# Side-chain requirements of a nanobody against a Geobacteraceae c-type cytochrome

The nanobody covers a largely helical surface of a c-type cytochrome from Geobacteraceae. This surface brings together a helical stretch from the first half of the chain, the loop that follows it, and the C-terminal helix with the last residue of the protein. All structures and effects on binding described here are computed rather than measured, and may be mistaken.

Target sequence: MTSGYWKRWAAAVSFVAAVSGCGAEKGEKVTKNLLARGGKLFSVHCVGCHPAGENRIYPQKSLHAVDLRANGITTADDIVAVIRNPGRGMKKFDKSTLPDADARAIAQYILATF

Starting nanobody: QVQLQESGGGLVQAGGSLRLSCAASGTIGEITLMGWYRQAPGKEREFVATISWNGIISYADSVKGRFTISRDNAKNTVYLQMNSLKPEDTAVYYCAVKATVDGNLYRKRDYWGQGTQVTVSS

A model of the two together, with the target as the first chain:
């Protein structure tokens, strides 16, 4: 059998794709209930600095889709990463303050709304 | 295609009131955000008030307590009640609507009205 050396890269990629069960965890459906919960959490934690999806500190880093894309932010995971390790001018939200499920709900609300 | 028509602007003395309205018409996706922005001479356009599809309302600090945003979803119309007007509120007020395209929550388009002048005399 000749499925040897040169297919090792393809197999490794396939193995990584099989481990993309991480993608399954991130594939939770966006439902009305999730967006409603995200909106409530946004109003509690975010709206003070992000009214209307704007940014009071850095206007070019708004939460609107055009600014998110310009700053390389395209997925809910990207938004959660910013929530966990923000730049200057934004409060850091750790998991004890904002659990992962809550951060994801906020992220999905942002992506759907702005 | 969505088209926006603002009305209700005009000239008013300081302390007075105006009510702006904006009706959206045309082929409309799901509206995710509606609201008002304004631009004074020599200034950049700034946020005034918005209401999201879940009913989350935001106001600029300069208008909180004086302005009230509301909407009528059946008519795709948003309103701005402006009370206790100040000369600093003088601007062109623009209605803005963000709506989905092709039924995709992640593909949205911004629509803007032509603007309505609000002038507050001292």
């Amino acid at each position: 059998m000749t499925s040897g050396y040169w297919k090792r890269w393809a197999a490794a990629v396939s193995f990584v794709a099989a481990v993309s069960g991480c993608g399954a965890e991130k594939g939770e459906k966006v439902t009305k209930n999730l967006l409603a919960r995200g909106g409530k959490l946004f109003s509690v934690h975010c709206v003070g600095c992000h009214p209307a999806g704007e940014n009071r500190i850095y206007p070019q880093k708004s939460l609107h889709a055009v600014d998110l894309r310009a700053n390389g932010i395209t997925t809910a995971d990207d938004i959660v990463a910013v929530i966990r390790n923000p730049g200057r001018g934004m409060k850091k939200f750790d998991k004890s303050t904002l659990p992962d499920a809550d951060a994801r709900a906020i992220a999905q609300y942002i992506l759907a709304t702005f | 295609q969505v088209q926006l028509q603002e009305s209700g602007g005009g000239l008013v003395q300081a302390g007075g009131s105006l009510r702006l309205s904006c009706a959206a018409s045309g082929t409309i996706g799901e509206i995710t955000l509606m609201g008002w922005y304004r631009q004074a001479p020599g200034k950049e356009r700034e946020f005034v008030a918005t209401i999201s599809w879940n009913g989350i309302i935001s106001y600029a600090d300069s208008v909180k307590g004086r302005f009230t945003i509301s909407r009528d979803n059946a008519k795709n119309t948003v309103y701005l009640q402006m009370n206790s007007l100040k000369p600093e509120d003088t601007a062109v007020y623009y209605c803005a609507v963000k709506a989905t395209v092709d039924g995709n929550l992640y593909r949205k388009r911004d629509y803007w009205g032509q603007g309505t002048q609000v002038t507050v005399s001292s």

Residues are numbered sequentially along each chain, not by an antibody scheme. In the starting model, the binder's CDR1 and CDR3 gather around the target's C-terminus, from Q108 to F114. CDR2 spans target L35, G39, S43 and Y109 and reaches the loop at P51 and A52. From the framework, Y37 and F47 meet target E54, and D61 forms a salt bridge with target R56. Each mutant is made from, and compared with, the best design so far, called the current lead.

## 1. W53L

Binder W53, in CDR2, rests against target L35 and hydrogen-bonds to target T113. With leucine in its place, the mutant is less likely to bind, by the model. L53 keeps no steady contact, probably because it lacks both the reach of the indole ring and its hydrogen-bond donor.

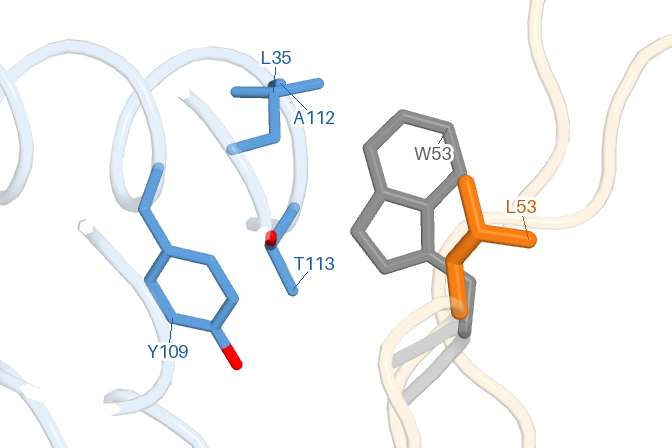
W53L beside target L35, Y109, A112 and T113, with the old side chain in gray, the new one in orange and target residues in blue. Here and below, any dashes link polar atoms that lie close in one sampled model; the description keeps to bonds found in a majority of the models.

## 2. W53L+S58N

The same leucine is paired with a mutation of CDR2 S58, which sits against target P51 and A52 and hydrogen-bonds to the A52 backbone. The model finds this mutant far less likely to bind. L53 is again disengaged, N58 shifts to target V47, and binder S52 and N54 lose their hydrogen bonds. The loss exceeds that from W53L alone, suggesting that asparagine fits poorly against the loop.

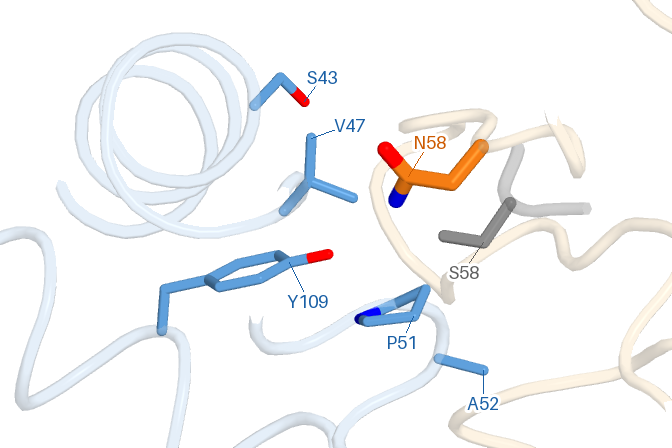
S58N near target S43, V47, P51 and A52.

## 3. S52K

Lysine replaces binder S52, a CDR2 residue hydrogen-bonded to target Y109. Binding becomes far less likely by the model, which cannot place the nanobody with confidence. No new contacts can be read, but a long, positive side chain may not fit where serine did.

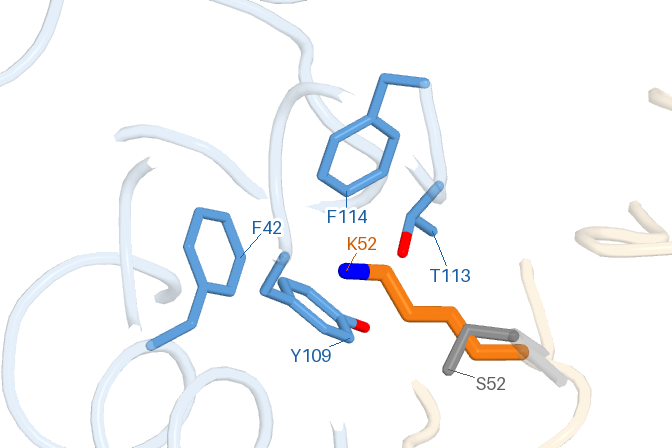
S52K laid onto the current lead's pose, with target F42, Y109, T113 and F114.

## 4. T50M+N54L

In CDR2, T50 touches target A52, while N54 lies against target Y109 and hydrogen-bonds to the backbone of target L35. The double mutant is predicted to be about as likely to bind as the current lead, and is not kept. M50 retains its partner, and L54 rests on L35 and Y109 without the hydrogen bond. Nonpolar contact may compensate for that bond, although the two mutations cannot be separated.

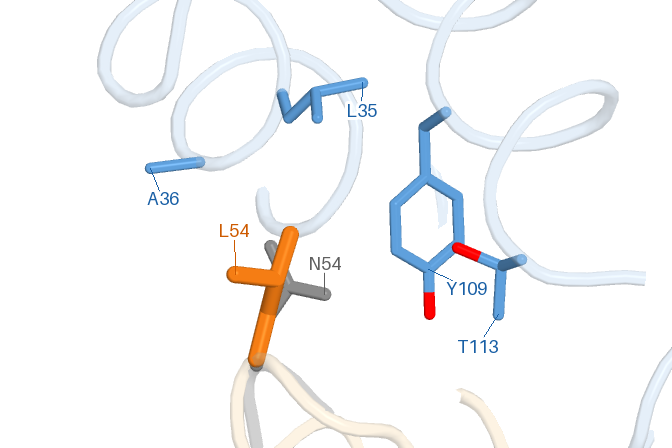
N54L among target L35, A36, Y109 and T113.

## 5. S58N+K108P

Binder S58, the contact to target P51 and A52, changes together with K108 in CDR3. This lysine runs along target A112, T113 and F114 and hydrogen-bonds to the L111 backbone. By the model, the mutant is far less likely to bind, and no reliable arrangement emerges. Proline shortens the side chain and constrains the backbone, but S58N has already proved harmful in one setting, so either could be responsible.

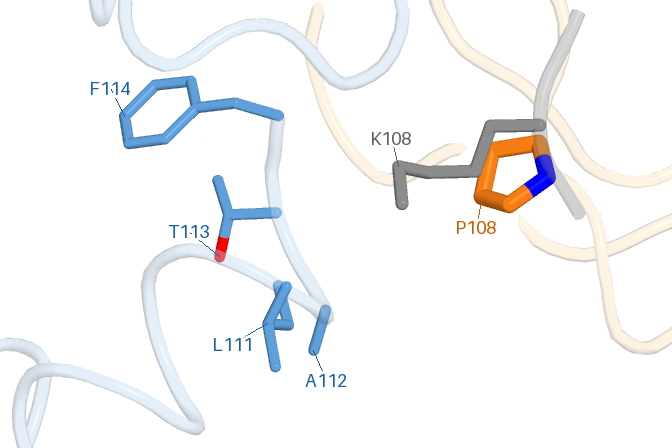
K108P laid onto the current lead's pose, with target L111, A112, T113 and F114.

## 6. S52D+L105W

Binder S52 hydrogen-bonds to target Y109, and L105 in CDR3 touches target A112. With both replaced, the nanobody is more likely to bind, by the model, and becomes the current lead. D52 keeps the bond to Y109 and leans against that residue. W105 retains A112 and extends to target V30, K32 and L35, while binder E30 gains a salt bridge with target K32. The broad indole, bridging two helices, is a plausible source of the gain, but neither mutation is tested alone.

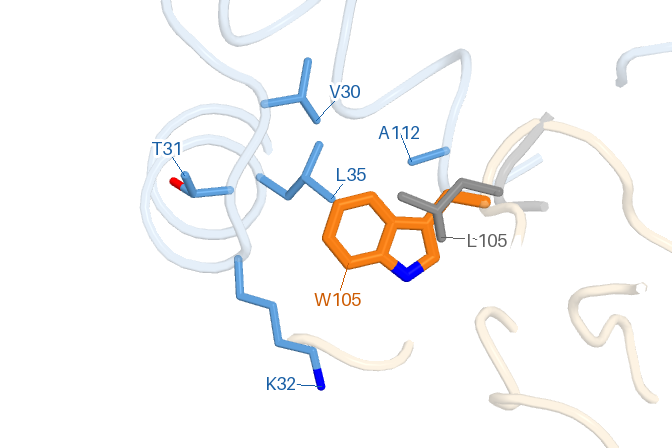
L105W with target V30, T31, K32, L35 and A112.

## 7. K98S

In the current lead, CDR3 K98 hydrogen-bonds to target H64 and lies against target F114. Shortening it to serine makes predicted binding far less likely. S98 only grazes target T113, so lysine's length appears necessary to reach both of its partners.

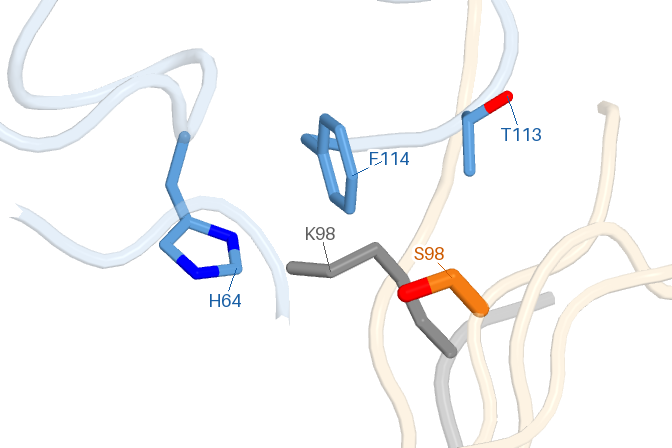
K98S near target H64, T113 and F114.

## 8. N54D

Binder N54, hydrogen-bonded to the backbone of target L35, becomes the similarly shaped aspartate. The modelled likelihood of binding is essentially unchanged, and the current lead stands. D54 cannot donate the side-chain bond and merely brushes target A36. Binder E30 loses its salt bridge, while W53 gains contact with target T113. The asparagine's hydrogen bond therefore seems to contribute little overall.

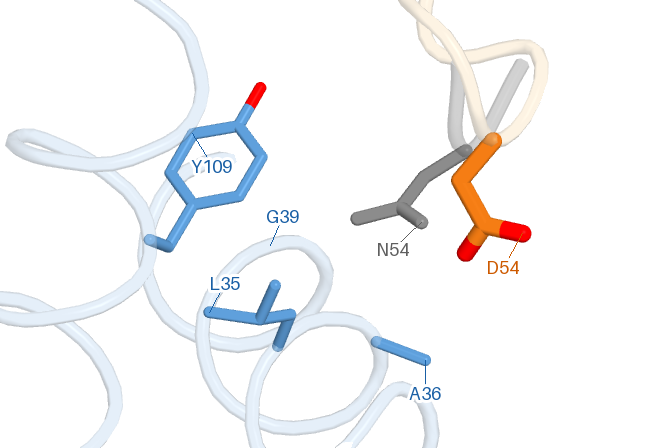
N54D beside target L35, A36, G39 and Y109.

## 9. K108S

Serine replaces binder K108, which hydrogen-bonds to the backbone of target L111 and lines target A112 to F114. This mutant is far less likely to bind, according to the model, and has no dependable docked position. The single mutation isolates the importance of K108. A positive charge generally suits the exposed carbonyls at a helix's C-terminal end, which may explain the preference here.

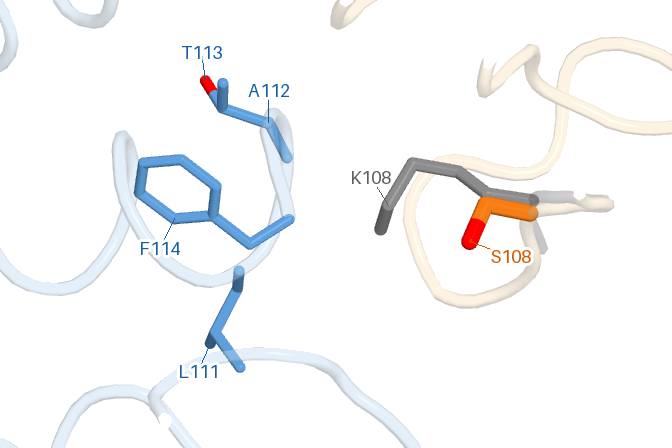
K108S laid onto the current lead's pose, with target L111, A112, T113 and F114.

## 10. W53T

Binder W53, still against target L35 and bonded to target T113, is changed to threonine. The model rates binding as less likely. T53 finds no lasting partner, and binder I56 leaves target Y109, although Y106 gains contact with target V30. Threonine can donate a hydrogen bond but, like leucine, is probably too short to stand in for tryptophan.

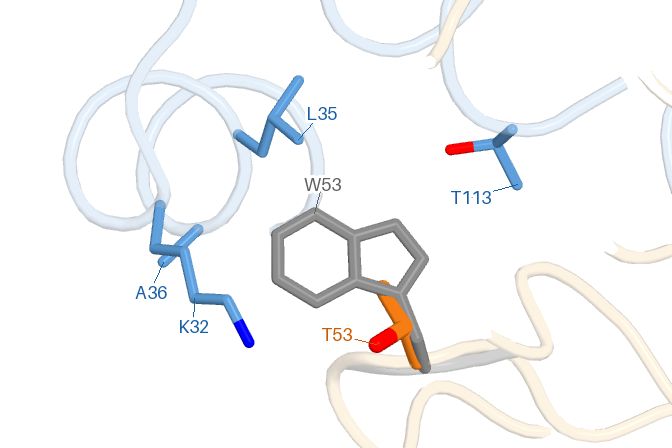
W53T with target K32, L35, A36 and T113.

## 11. N54F

Phenylalanine takes the place of binder N54 and its hydrogen bond to the target L35 backbone. The mutant is more likely to bind, by the model, and N54F joins S52D+L105W in the current lead. F54 lies across target K32, L35, A36 and Y109. The ring covers more of this patch than leucine or aspartate did, which probably explains why it helps where they brought no gain.

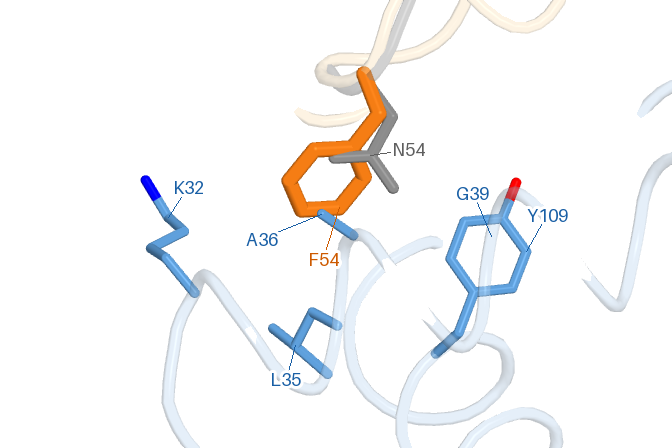
N54F among target K32, L35, A36, G39 and Y109.

## 12. Y59R

Binder Y59, in CDR2, makes only glancing contact with target R56. With arginine there, the model finds binding about as likely as before, and the mutation is not carried forward. R59 has no steady partner, and binder K64 is no longer close to the like-charged target R56. The position appears peripheral to the interface.

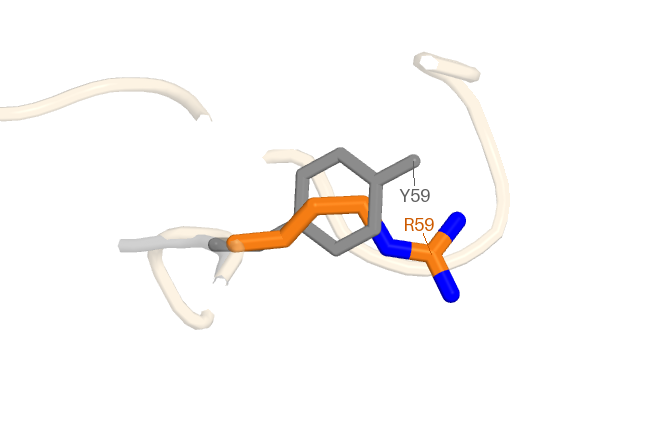
Y59R, with no target residue close enough to be drawn.

## 13. F54V+Y59W

Valine replaces binder F54, which covers target K32, L35, A36 and Y109, and tryptophan replaces Y59 at the edge of target R56. Together they leave the nanobody less likely to bind in the model. V54 keeps the ring's other partners but loses K32, and W59 makes no lasting contact. Binder I56 and Y106 also lose target Y109 and A112, respectively. Since position 59 tolerated arginine, the smaller residue at 54 is the likelier cause, though it is not isolated.

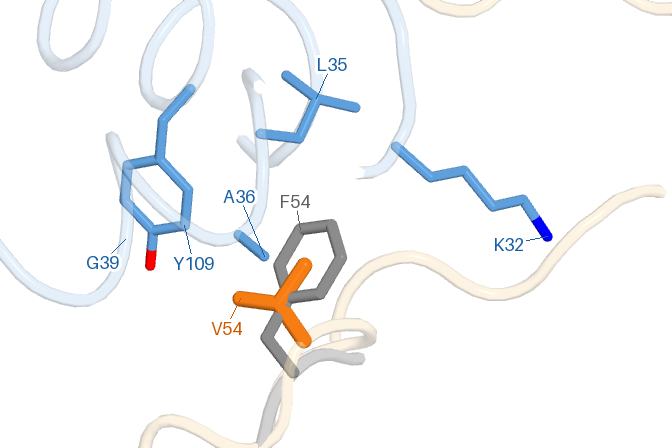
F54V among target K32, L35, A36, G39 and Y109.

## 14. I56L

CDR2 I56 rests on target G39, S43 and Y109. Its isomer leucine leaves the predicted chance of binding much the same, so isoleucine stays. L56 keeps S43 and trades the other contacts for target F42, suggesting that this site accepts aliphatic side chains of more than one shape.

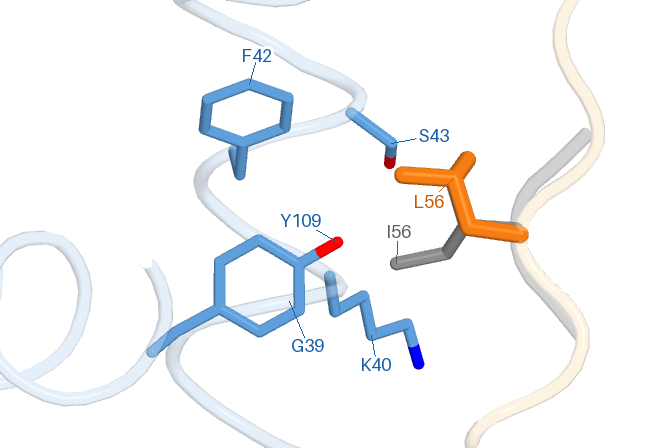
I56L with target G39, K40, F42, S43 and Y109.

## 15. S58L

Leucine is substituted for binder S58, which touches target P51 and A52 and bonds to the A52 backbone. By the model, binding is far less likely. L58 meets target V47 and P51 but gives up A52, and binder I56 comes away from target S43 and Y109. Leucine has no hydroxyl to make the bond, and its bulk may displace the neighbouring part of CDR2.

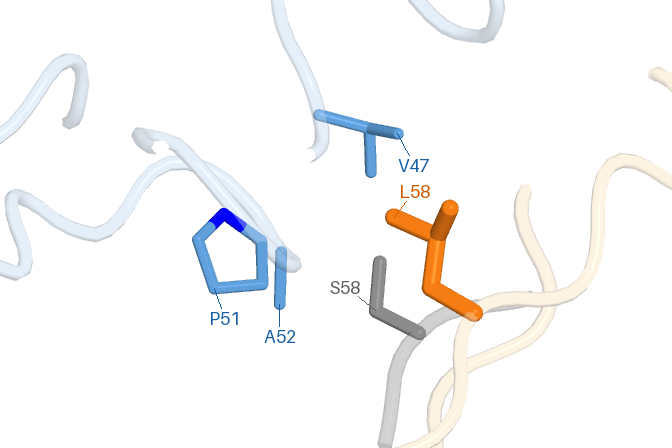
S58L beside target V47, P51 and A52.

## 16. D52P+S58Y

Two hydrogen-bonding binder residues change: D52, the partner of target Y109, and S58, the partner of the target A52 backbone. The resulting mutant is less likely to bind, by the model. P52 only skims target Y109 and T113, and Y58 lies on target V47 and P51. The backbones of binder F54 and I56 form new hydrogen bonds to target Y109 and S43, respectively. This rearrangement may soften the loss relative to S58L, but each mutation's share is unknown.

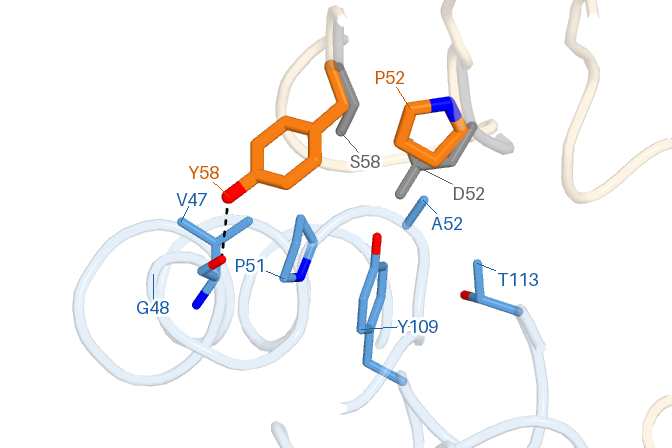
D52P+S58Y, with the old binder laid onto the new pose, near target V47, P51, A52, Y109 and T113.

## 17. K98S

This mutation recurs in a current lead that now carries F54, where binder K98 still bonds to target H64 and touches target F114. The mutant is predicted to be less likely to bind, though by a smaller margin than before. S98 holds no steady contact, and binder I56 loses target S43. The loss in both backgrounds supports a need for lysine's reach.

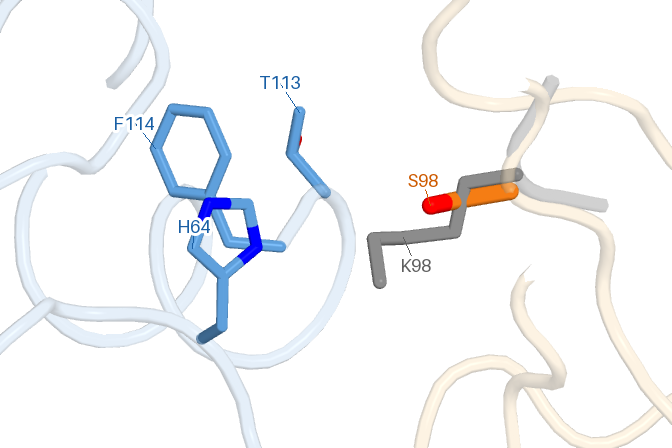
K98S with target H64, T113 and F114.

## 18. F54E

Glutamate replaces the binder F54 ring that spans target K32, L35, A36 and Y109. The model judges the mutant far less likely to bind. E54 retains only A36 and forms no salt bridge with K32, while binder W105 loses target V30. Aspartate was tolerated in place of asparagine, so the cost probably reflects the lost ring more than negative charge alone.

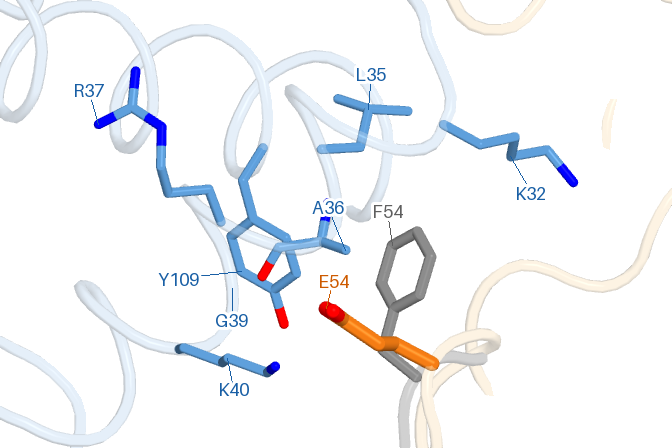
F54E among target K32, L35, A36, R37, K40 and Y109.

## 19. W53K+Y106F

Binder W53 now contacts target K32, L35 and A112 and hydrogen-bonds to T113. In CDR3, Y106 bonds to target Q108 and lies against L111 and A112. Mutating both makes the nanobody far less likely to bind, by the model. K53 has no stable partner, F106 keeps only L111, and binder E30 and F54 both lose target K32. Lysine may be repelled by K32, and the missing tyrosine hydroxyl may add to the cost, but these effects cannot be told apart.

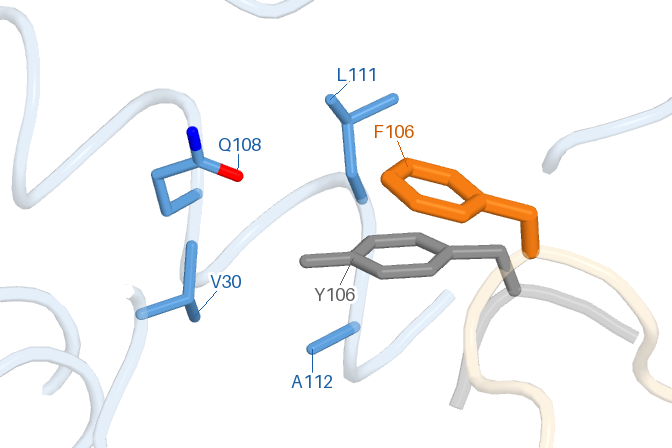
Y106F near target V30, Q108, L111 and A112.

## The final design and what the target favors

The best design is mutant 11, which carries S52D+N54F+L105W. By the model, it is far more likely to bind than the starting nanobody, and its interface is predicted with confidence.

Final sequence: QVQLQESGGGLVQAGGSLRLSCAASGTIGEITLMGWYRQAPGKEREFVATIDWFGIISYADSVKGRFTISRDNAKNTVYLQMNSLKPEDTAVYYCAVKATVDGNWYRKRDYWGQGTQVTVSS

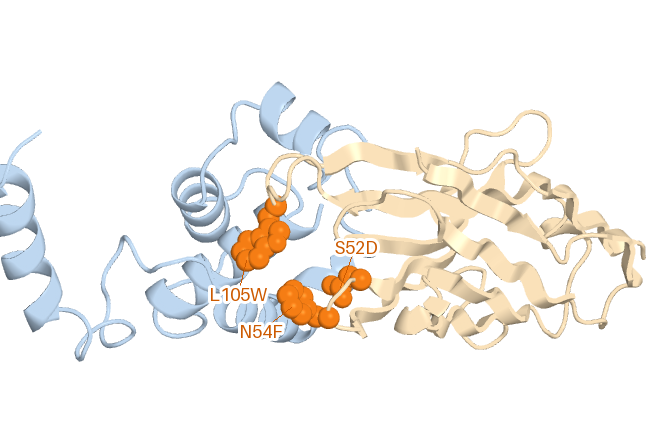
The whole final complex, with the target in pale blue, the binder in pale orange and the side chains that differ from the start as orange spheres.

The predictions favor large aromatic side chains over the target patch around K32 and L35. Single mutations support binder W53 and F54, whereas W105 is supported only together with D52, which preserves a hydrogen bond to target Y109. At the target's C-terminus, they favor the long, positive side chains of binder K98 and K108. Against the target loop at P51 and A52, they favor a small hydrogen-bonding residue, serine, at binder position 58.

Binder position 56 accepts isoleucine or leucine, and position 59 tolerates arginine. Y106 is prudent to retain, although it is never changed alone. The changes the predictions disfavor in the binder are lysine at 52, replacement of the rings at 53 and 54 by smaller or charged residues, added bulk at 58, and shortening of the lysines at 98 and 108.